Shaping a nanobody against a Geothrix monooxygenase family protein

The target is an antibiotic biosynthesis monooxygenase family protein from Geothrix, possibly just one domain of it, and the binder is a 117-residue nanobody. Every structure here is computed, and every change in binding is a model's judgment of the interface, with nothing measured.

Target: MSDVFLDPSREPGLYFLHDCFVVPEADRAAFTDRMEQNLAFIRTLPGFRGHLVLEQRDGASTFNLVTLAAWASREAYGDAGRQVRTHYQRLGFDLPAALKRWGVEMVRGTYQARRPQDFPAV

Starting nanobody: DVQLVESGGGVVQPGGSLRLSCVASGYSISYHSNGWYRQAPGKEREKVAHIQLTGNTNYADSAKGRFTISRDESKNTVYLQMNSLRPEDTAAYYCRARDFFAGDDYWGQGTLVTVSS

Co-folded model of the target and the binder:
Amino acid sequence: MSDVFLDPSREPGLYFLHDCFVVPEADRAAFTDRMEQNLAFIRTLPGFRGHLVLEQRDGASTFNLVTLAAWASREAYGDAGRQVRTHYQRLGFDLPAALKRWGVEMVRGTYQARRPQDFPAV
Amino acid sequence: DVQLVESGGGVVQPGGSLRLSCVASGYSISYHSNGWYRQAPGKEREKVAHIQLTGNTNYADSAKGRFTISRDESKNTVYLQMNSLRPEDTAAYYCRARDFFAGDDYWGQGTLVTVSS
């Protein structure tokens, strides 16, 4: 199985960070550049299992960009988050201020996969 | 250490208003999502209101239209404005902060709200 294929039945501790964004056109390049730099950082951290960046192509969703990052466990997610905080401090990057200046709306959630055996047979 | 201290509770008649405050120290509220929860005697703690990092809000059905969550980053304070209070709003009210980066939870000690005629 490659690192991009996730199987919750083999990895029941997988922990997902799911972000939904409304990214205004005027600052989309700046937002995307920062997002790509952050992704480059987190992929080196212990327990990183993968990420997706999804752009809206059609449909009624108000979110025009969605990301999903997978971690081996809740603990790995938490440890990575603390490292990202420290990394932003070292860079002098103020994420809340940047989101406000760019006009970005963001909804963050954390999730665990609902395994196939948890579904009713259909 | 992050500390959250609630204030503004008290005794009020039905139909009255109260404003709860939650002052954070040791951390900036700008880096949290925040919520208000309540627990009436003999009941489980329940969410009342929540505000995400960029300002998106969410309310329990029992609070919609009567309660407003807000925050003032300059005072490092989260508020719950409670209007049109009812006896069933009587509870201990707790402030919650969740760290944006690591997802760590912090809770205040609570402030008591009593709505009685």

Numbering runs sequentially along each chain, without an antibody scheme. The nanobody's CDR3 loop, at positions 99 to 104, lies along a target helix bearing Arg74, Arg82 and Arg85, and reaches across to the target's Leu95, Met106 and Arg108. CDR2 meets the target strand running from Glu105 to Arg108, while CDR1 touches the target's Asp94 and Pro96. Each variant makes substitutions in the running best, initially this design, and is compared with it.

1. Y31K replaces a CDR1 tyrosine that hydrogen-bonds to the target's Asp94 and rests against Pro96. Predicted binding is reduced. The lysine finds no lasting partner, although small contacts appear elsewhere. A positive charge near an aspartate apparently cannot replace a ring that holds its hydroxyl in position.

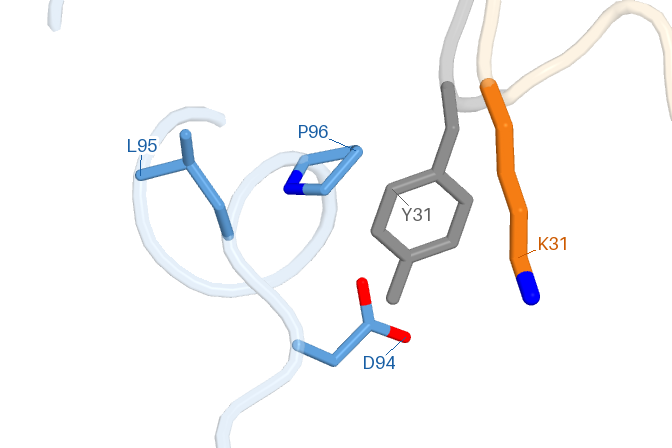
Y31K beside the target's Asp94, Leu95 and Pro96, with the old side chain gray, the new one orange and target residues blue. Only one of the repeated predictions is pictured each time, with dashes for its possible hydrogen bonds; the text goes by what most predictions agree on, which may be fewer bonds.

2. F100R changes a CDR3 phenylalanine that lies against the target's Leu95, Met106 and Arg108 and hydrogen-bonds to Arg108 through its backbone. This is expected to hurt badly, and the model can no longer place the nanobody with confidence. A long cation is probably unwelcome between greasy side chains and another arginine.

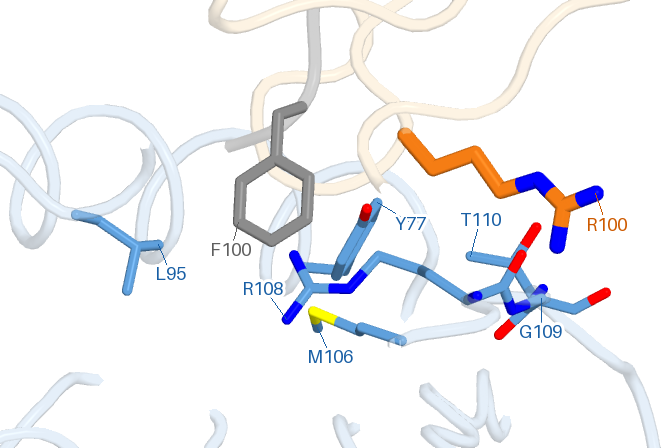
F100R, laid onto the earlier design's pose, near the target's Leu95, Met106 and Arg108.

3. L53R alters a CDR2 leucine that only grazes the target's Leu99. Predicted binding falls sharply, and no reliable pose emerges. So light a contact does not explain the loss, though the nearby target surface is hydrophobic and may not accommodate a charge.

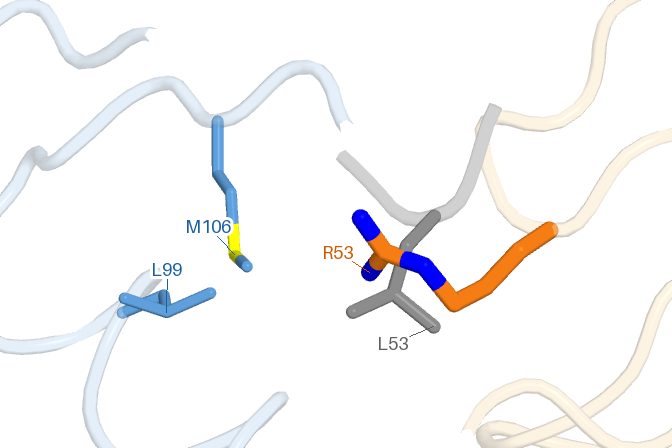
L53R near the target's Leu99 and Met106.

4. F101Y adds a hydroxyl to the CDR3 ring that sits against the target's Gly81, Val84, Arg85, Tyr88 and Leu95. Predicted binding is improved, making this the running best. The tyrosine keeps the helix contacts but leaves Leu95, while the binder's Tyr31, Leu53 and Asn56 gain packing against the target's Asp94, Pro96 and Val107, respectively. No hydrogen bond appears for the hydroxyl, so the benefit may come from how the whole nanobody settles.

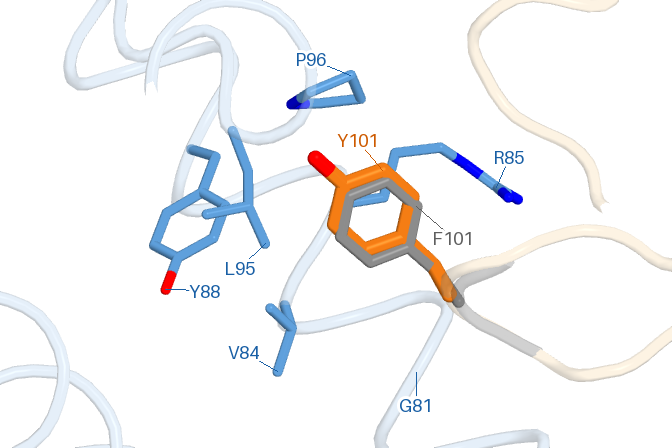
F101Y among the target's Gly81, Val84, Arg85, Tyr88 and Leu95.

5. D99R reverses the charge of a CDR3 aspartate that forms a salt bridge with the target's Arg85. Predicted binding is greatly reduced, and the docking becomes uncertain. The likely cause is that an attraction has turned into repulsion beside an arginine-rich helix.

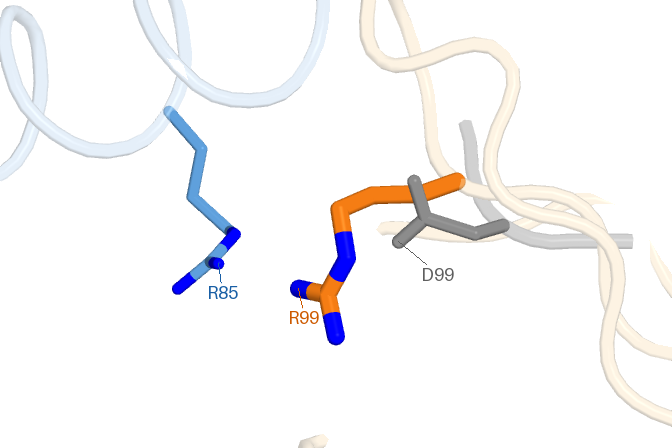
D99R beside the target's Arg85.

6. Y31N puts a small amide in place of the tyrosine that packs against the target's Asp94 and Pro96 and hydrogen-bonds to the former. The substitution is expected to hurt. Asparagine merely brushes Pro96. Together with the lysine result, this suggests that the site needs the ring's reach and breadth as well as a polar tip.

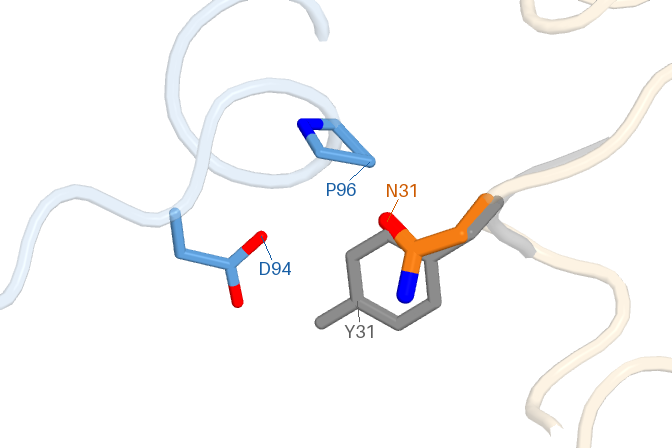
Y31N near the target's Asp94 and Pro96.

7. Y101Q removes the ring lying on the target's Gly81, Val84, Arg85 and Tyr88. Predicted binding drops. Glutamine reaches only Gly81 and Arg85, and the binder's Tyr31 stops packing on the target's Asp94. A narrow, flexible side chain seems to cover this helix face less well than a flat ring.

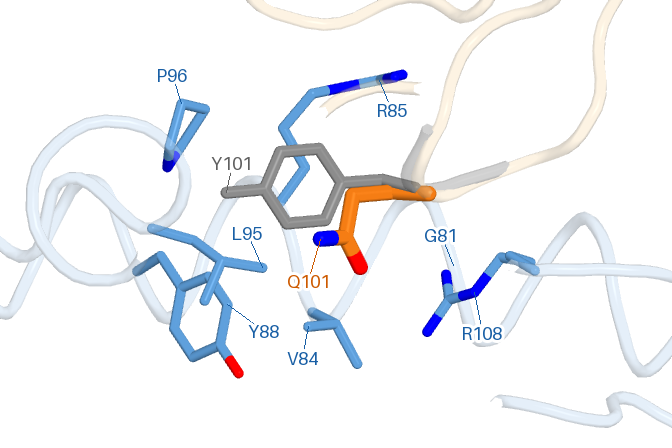
Y101Q against the target's Gly81, Val84, Arg85 and Tyr88.

8. A102G and G103D change neighboring CDR3 residues that both make backbone hydrogen bonds to the target's Arg74, with the alanine also touching Gly78 and Arg82. Together they reduce predicted binding. Both hydrogen bonds vanish, and the new residues only skim the helix. Moving the glycine may reshape the turn, but neither substitution can be blamed individually.

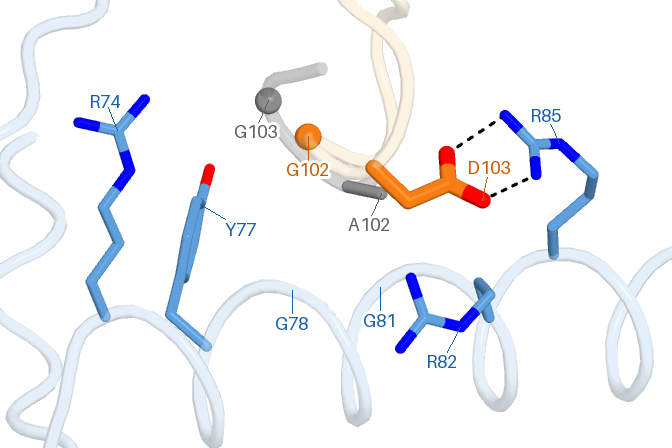
A102G and G103D near the target's Arg74, Tyr77, Gly78 and Arg82.

9. A102D places an acid where alanine touches the target's Gly78 and Arg82 and bonds through its backbone to Arg74. It is expected to help, and becomes the running best. The aspartate gives up the Arg74 bond in this model, but forms salt bridges with Arg82 and Arg85 and adds packing on Gly81. A short carboxylate appears well matched to these arginines, which sit about one helical turn apart.

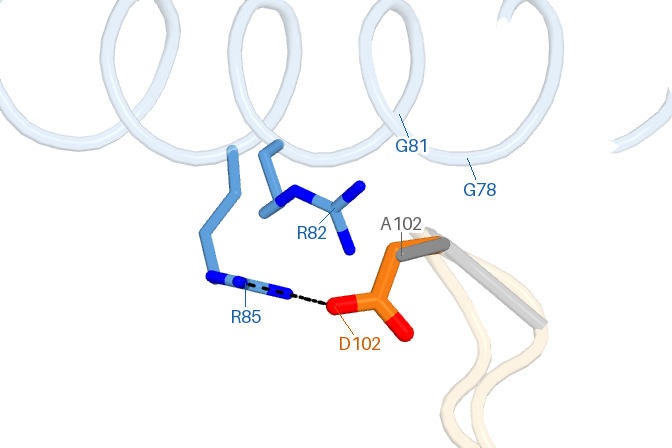
A102D with the target's Gly78, Gly81, Arg82 and Arg85.

10. T54D and D104N alter a CDR2 threonine hydrogen-bonded to the backbone of the target's Met106 and a CDR3 aspartate paired with its Arg82. Predicted binding is much reduced. Asp54 keeps the hydrogen bond, but Asn104 loses the salt bridge, and the binder's Gln52 and Asn56 slip off the target's Val107. The lost charge pair, a new acid near the target's Glu105, or both could be responsible.

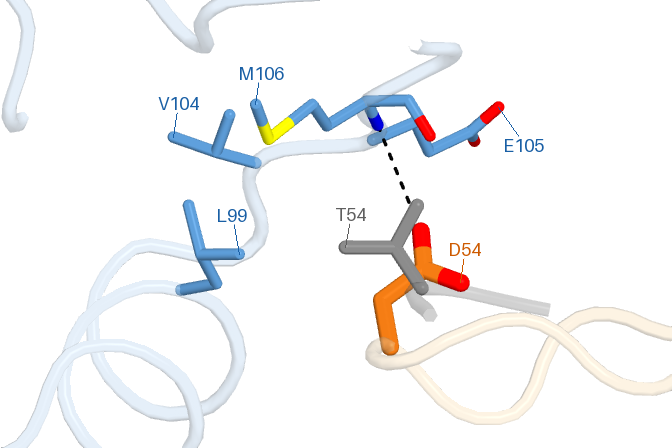
T54D, one of the two substitutions, near the target's Leu99, Glu105 and Met106.

11. T54L and D102E replace that same threonine and lengthen the aspartate bridging the target's Arg82 and Arg85. The pair is expected to hurt. Leu54 trades the hydrogen bond for packing on the target's Leu99, Lys100 and Met106. Glu102 keeps the Arg85 bridge and regains the backbone bond to Arg74, but neither it nor the binder's Asp104 now pairs with Arg82. Either loss of polar contacts might account for the result.

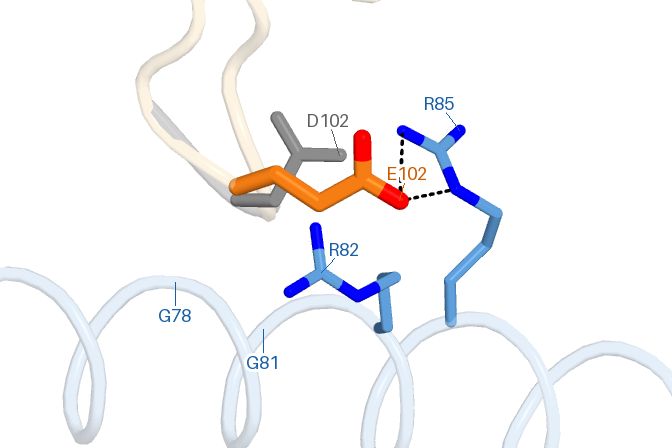
D102E, one of the two substitutions, beside the target's Arg82 and Arg85.

12. Q52I swaps out a CDR2 glutamine that lies on the target's Val107 and, in the running best, hydrogen-bonds to the backbone of Arg108. Predicted binding suffers a large drop. Isoleucine hardly reaches the strand, the binder's Thr54 loses its bond to the target's Met106, and Asn56 leaves Val107. A branched, nonpolar side chain may seat CDR2 poorly along this strand.

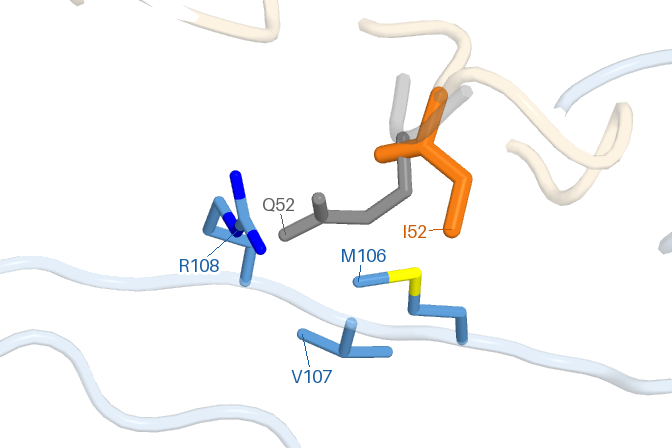
Q52I beside the target's Met106, Val107 and Arg108.

13. F100V and Y101H shrink both CDR3 aromatics, the first lying among the target's Leu95, Pro96, Leu99, Met106 and Arg108, the second on the helix around Arg85. Predicted binding is essentially unchanged, so the running best stays. Val100 retains only the backbone bond to Arg108, while His101 packs on Arg85, Tyr88 and Leu95. New contacts elsewhere, including CDR2 packing on the target's Glu105 and Met106, may compensate. A large ring at binder position 100 appears dispensable, at least in this combination.

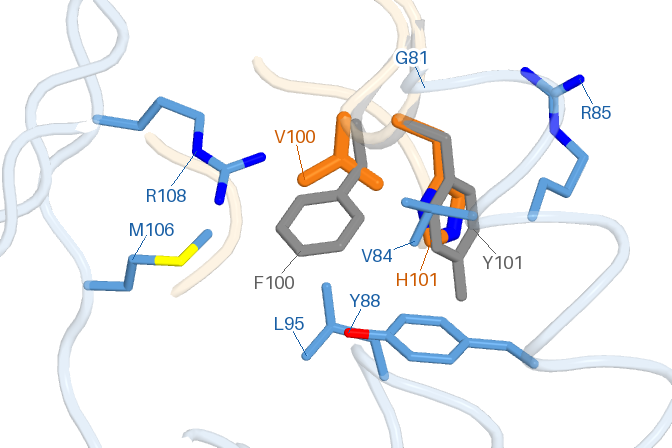
F100V and Y101H near the target's Arg85, Tyr88, Leu95, Met106 and Arg108.

14. Q52E and F100H change the glutamine on the target's Val107 and Arg108 and the phenylalanine in the patch around Leu95 and Met106. Predicted binding is improved, and both carry forward into the running best. Glu52 still packs on Val107, though without the bond to Arg108's backbone. His100 keeps Leu95, Met106 and its own backbone bond, and adds a further hydrogen bond to Arg108. The binder's Leu53 gains the target's Met106, and Thr54 and Asn56 gain Glu105. A polar ring plausibly suits this partly greasy, partly charged site, but the credit cannot be divided between the substitutions.

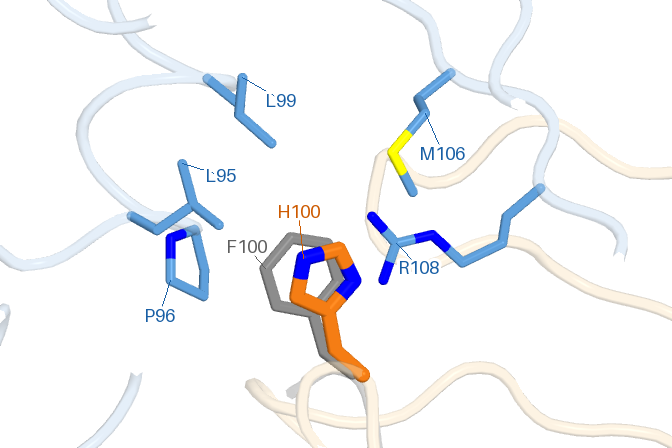
F100H, one of the two substitutions, among the target's Leu95, Met106 and Arg108.

15. D102I puts a hydrophobic residue in place of the aspartate paired with the target's Arg82 and Arg85. The result is reduced predicted binding. Isoleucine preserves packing on Gly78 and Arg82 and the backbone bond to Arg74 present in the running best, but cannot form salt bridges. That points to charge as the aspartate's main contribution.

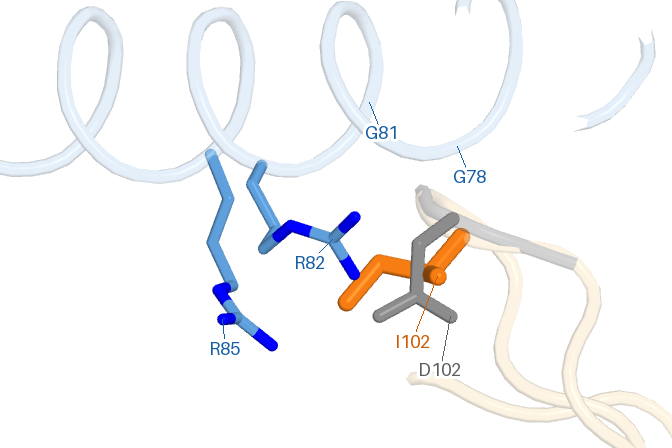
D102I near the target's Gly78, Arg82 and Arg85.

16. N56R and D99N replace a CDR2 asparagine, which touches the target's Glu105 and bonds to the Met106 backbone, and neutralize the aspartate paired with its Arg85. This combination is expected to hurt. Arg56 trades the backbone bond for a salt bridge with Glu105 and packing on Phe63 and Val107. Meanwhile, both Asn99 and the binder's Asp102 lose their bridges to Arg85, although Asp104 regains Arg82. Leaving Arg85 without those partners may outweigh the gains, but the substitutions are not tested separately.

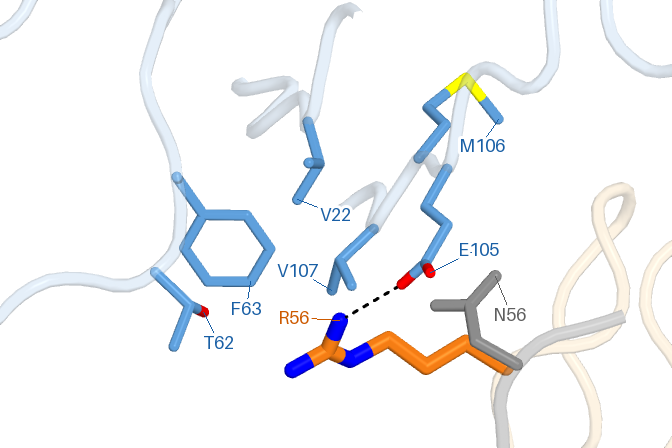
N56R, one of the two substitutions, near the target's Phe63, Glu105 and Val107.

The best design overall is variant 14, carrying Q52E, F100H, F101Y and A102D. Its predicted binding is greatly improved over the start, and its interface is modelled with confidence.

Final nanobody: DVQLVESGGGVVQPGGSLRLSCVASGYSISYHSNGWYRQAPGKEREKVAHIELTGNTNYADSAKGRFTISRDESKNTVYLQMNSLRPEDTAAYYCRARDHYDGDDYWGQGTLVTVSS

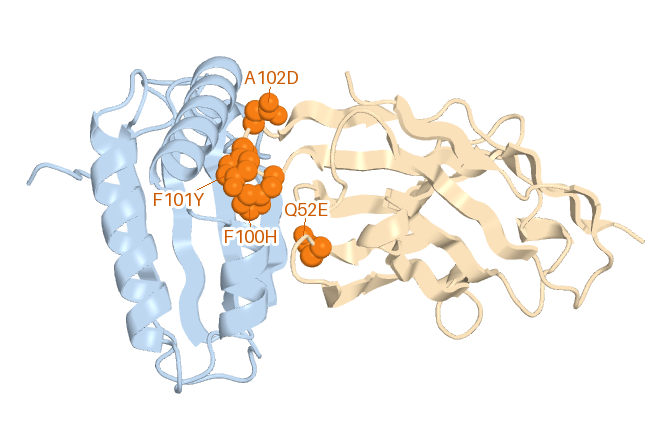
The final complex, with the target pale blue, the binder pale orange and side chains that differ from the start shown as orange spheres.

The predictions favor an acidic CDR3 facing the target's helical arginines. In the final model, the binder's Asp99 pairs with Arg85, Asp102 with Arg82 and Arg85, and Asp104 with Arg74, which also holds the backbone around Gly103. Binder position 101 prefers a ring, with tyrosine ahead of phenylalanine. Position 100 keeps a backbone bond to the target's Arg108 with several side chains, and histidine, alongside Glu52, fares best.

Beyond CDR3, the predictions favor the binder's Tyr31 over the target's Asp94 and Pro96. Along the target strand, they favor a polar residue at binder position 52 and leucine at 53, with Thr54 and Asn56 bonding to the Met106 backbone, though those last two are only changed in pairs with other positions. They argue most strongly against arginine at binder positions 53, 99 or 100 and isoleucine at 52, and also against removing the rings at 31 and 101 or the charge at 102.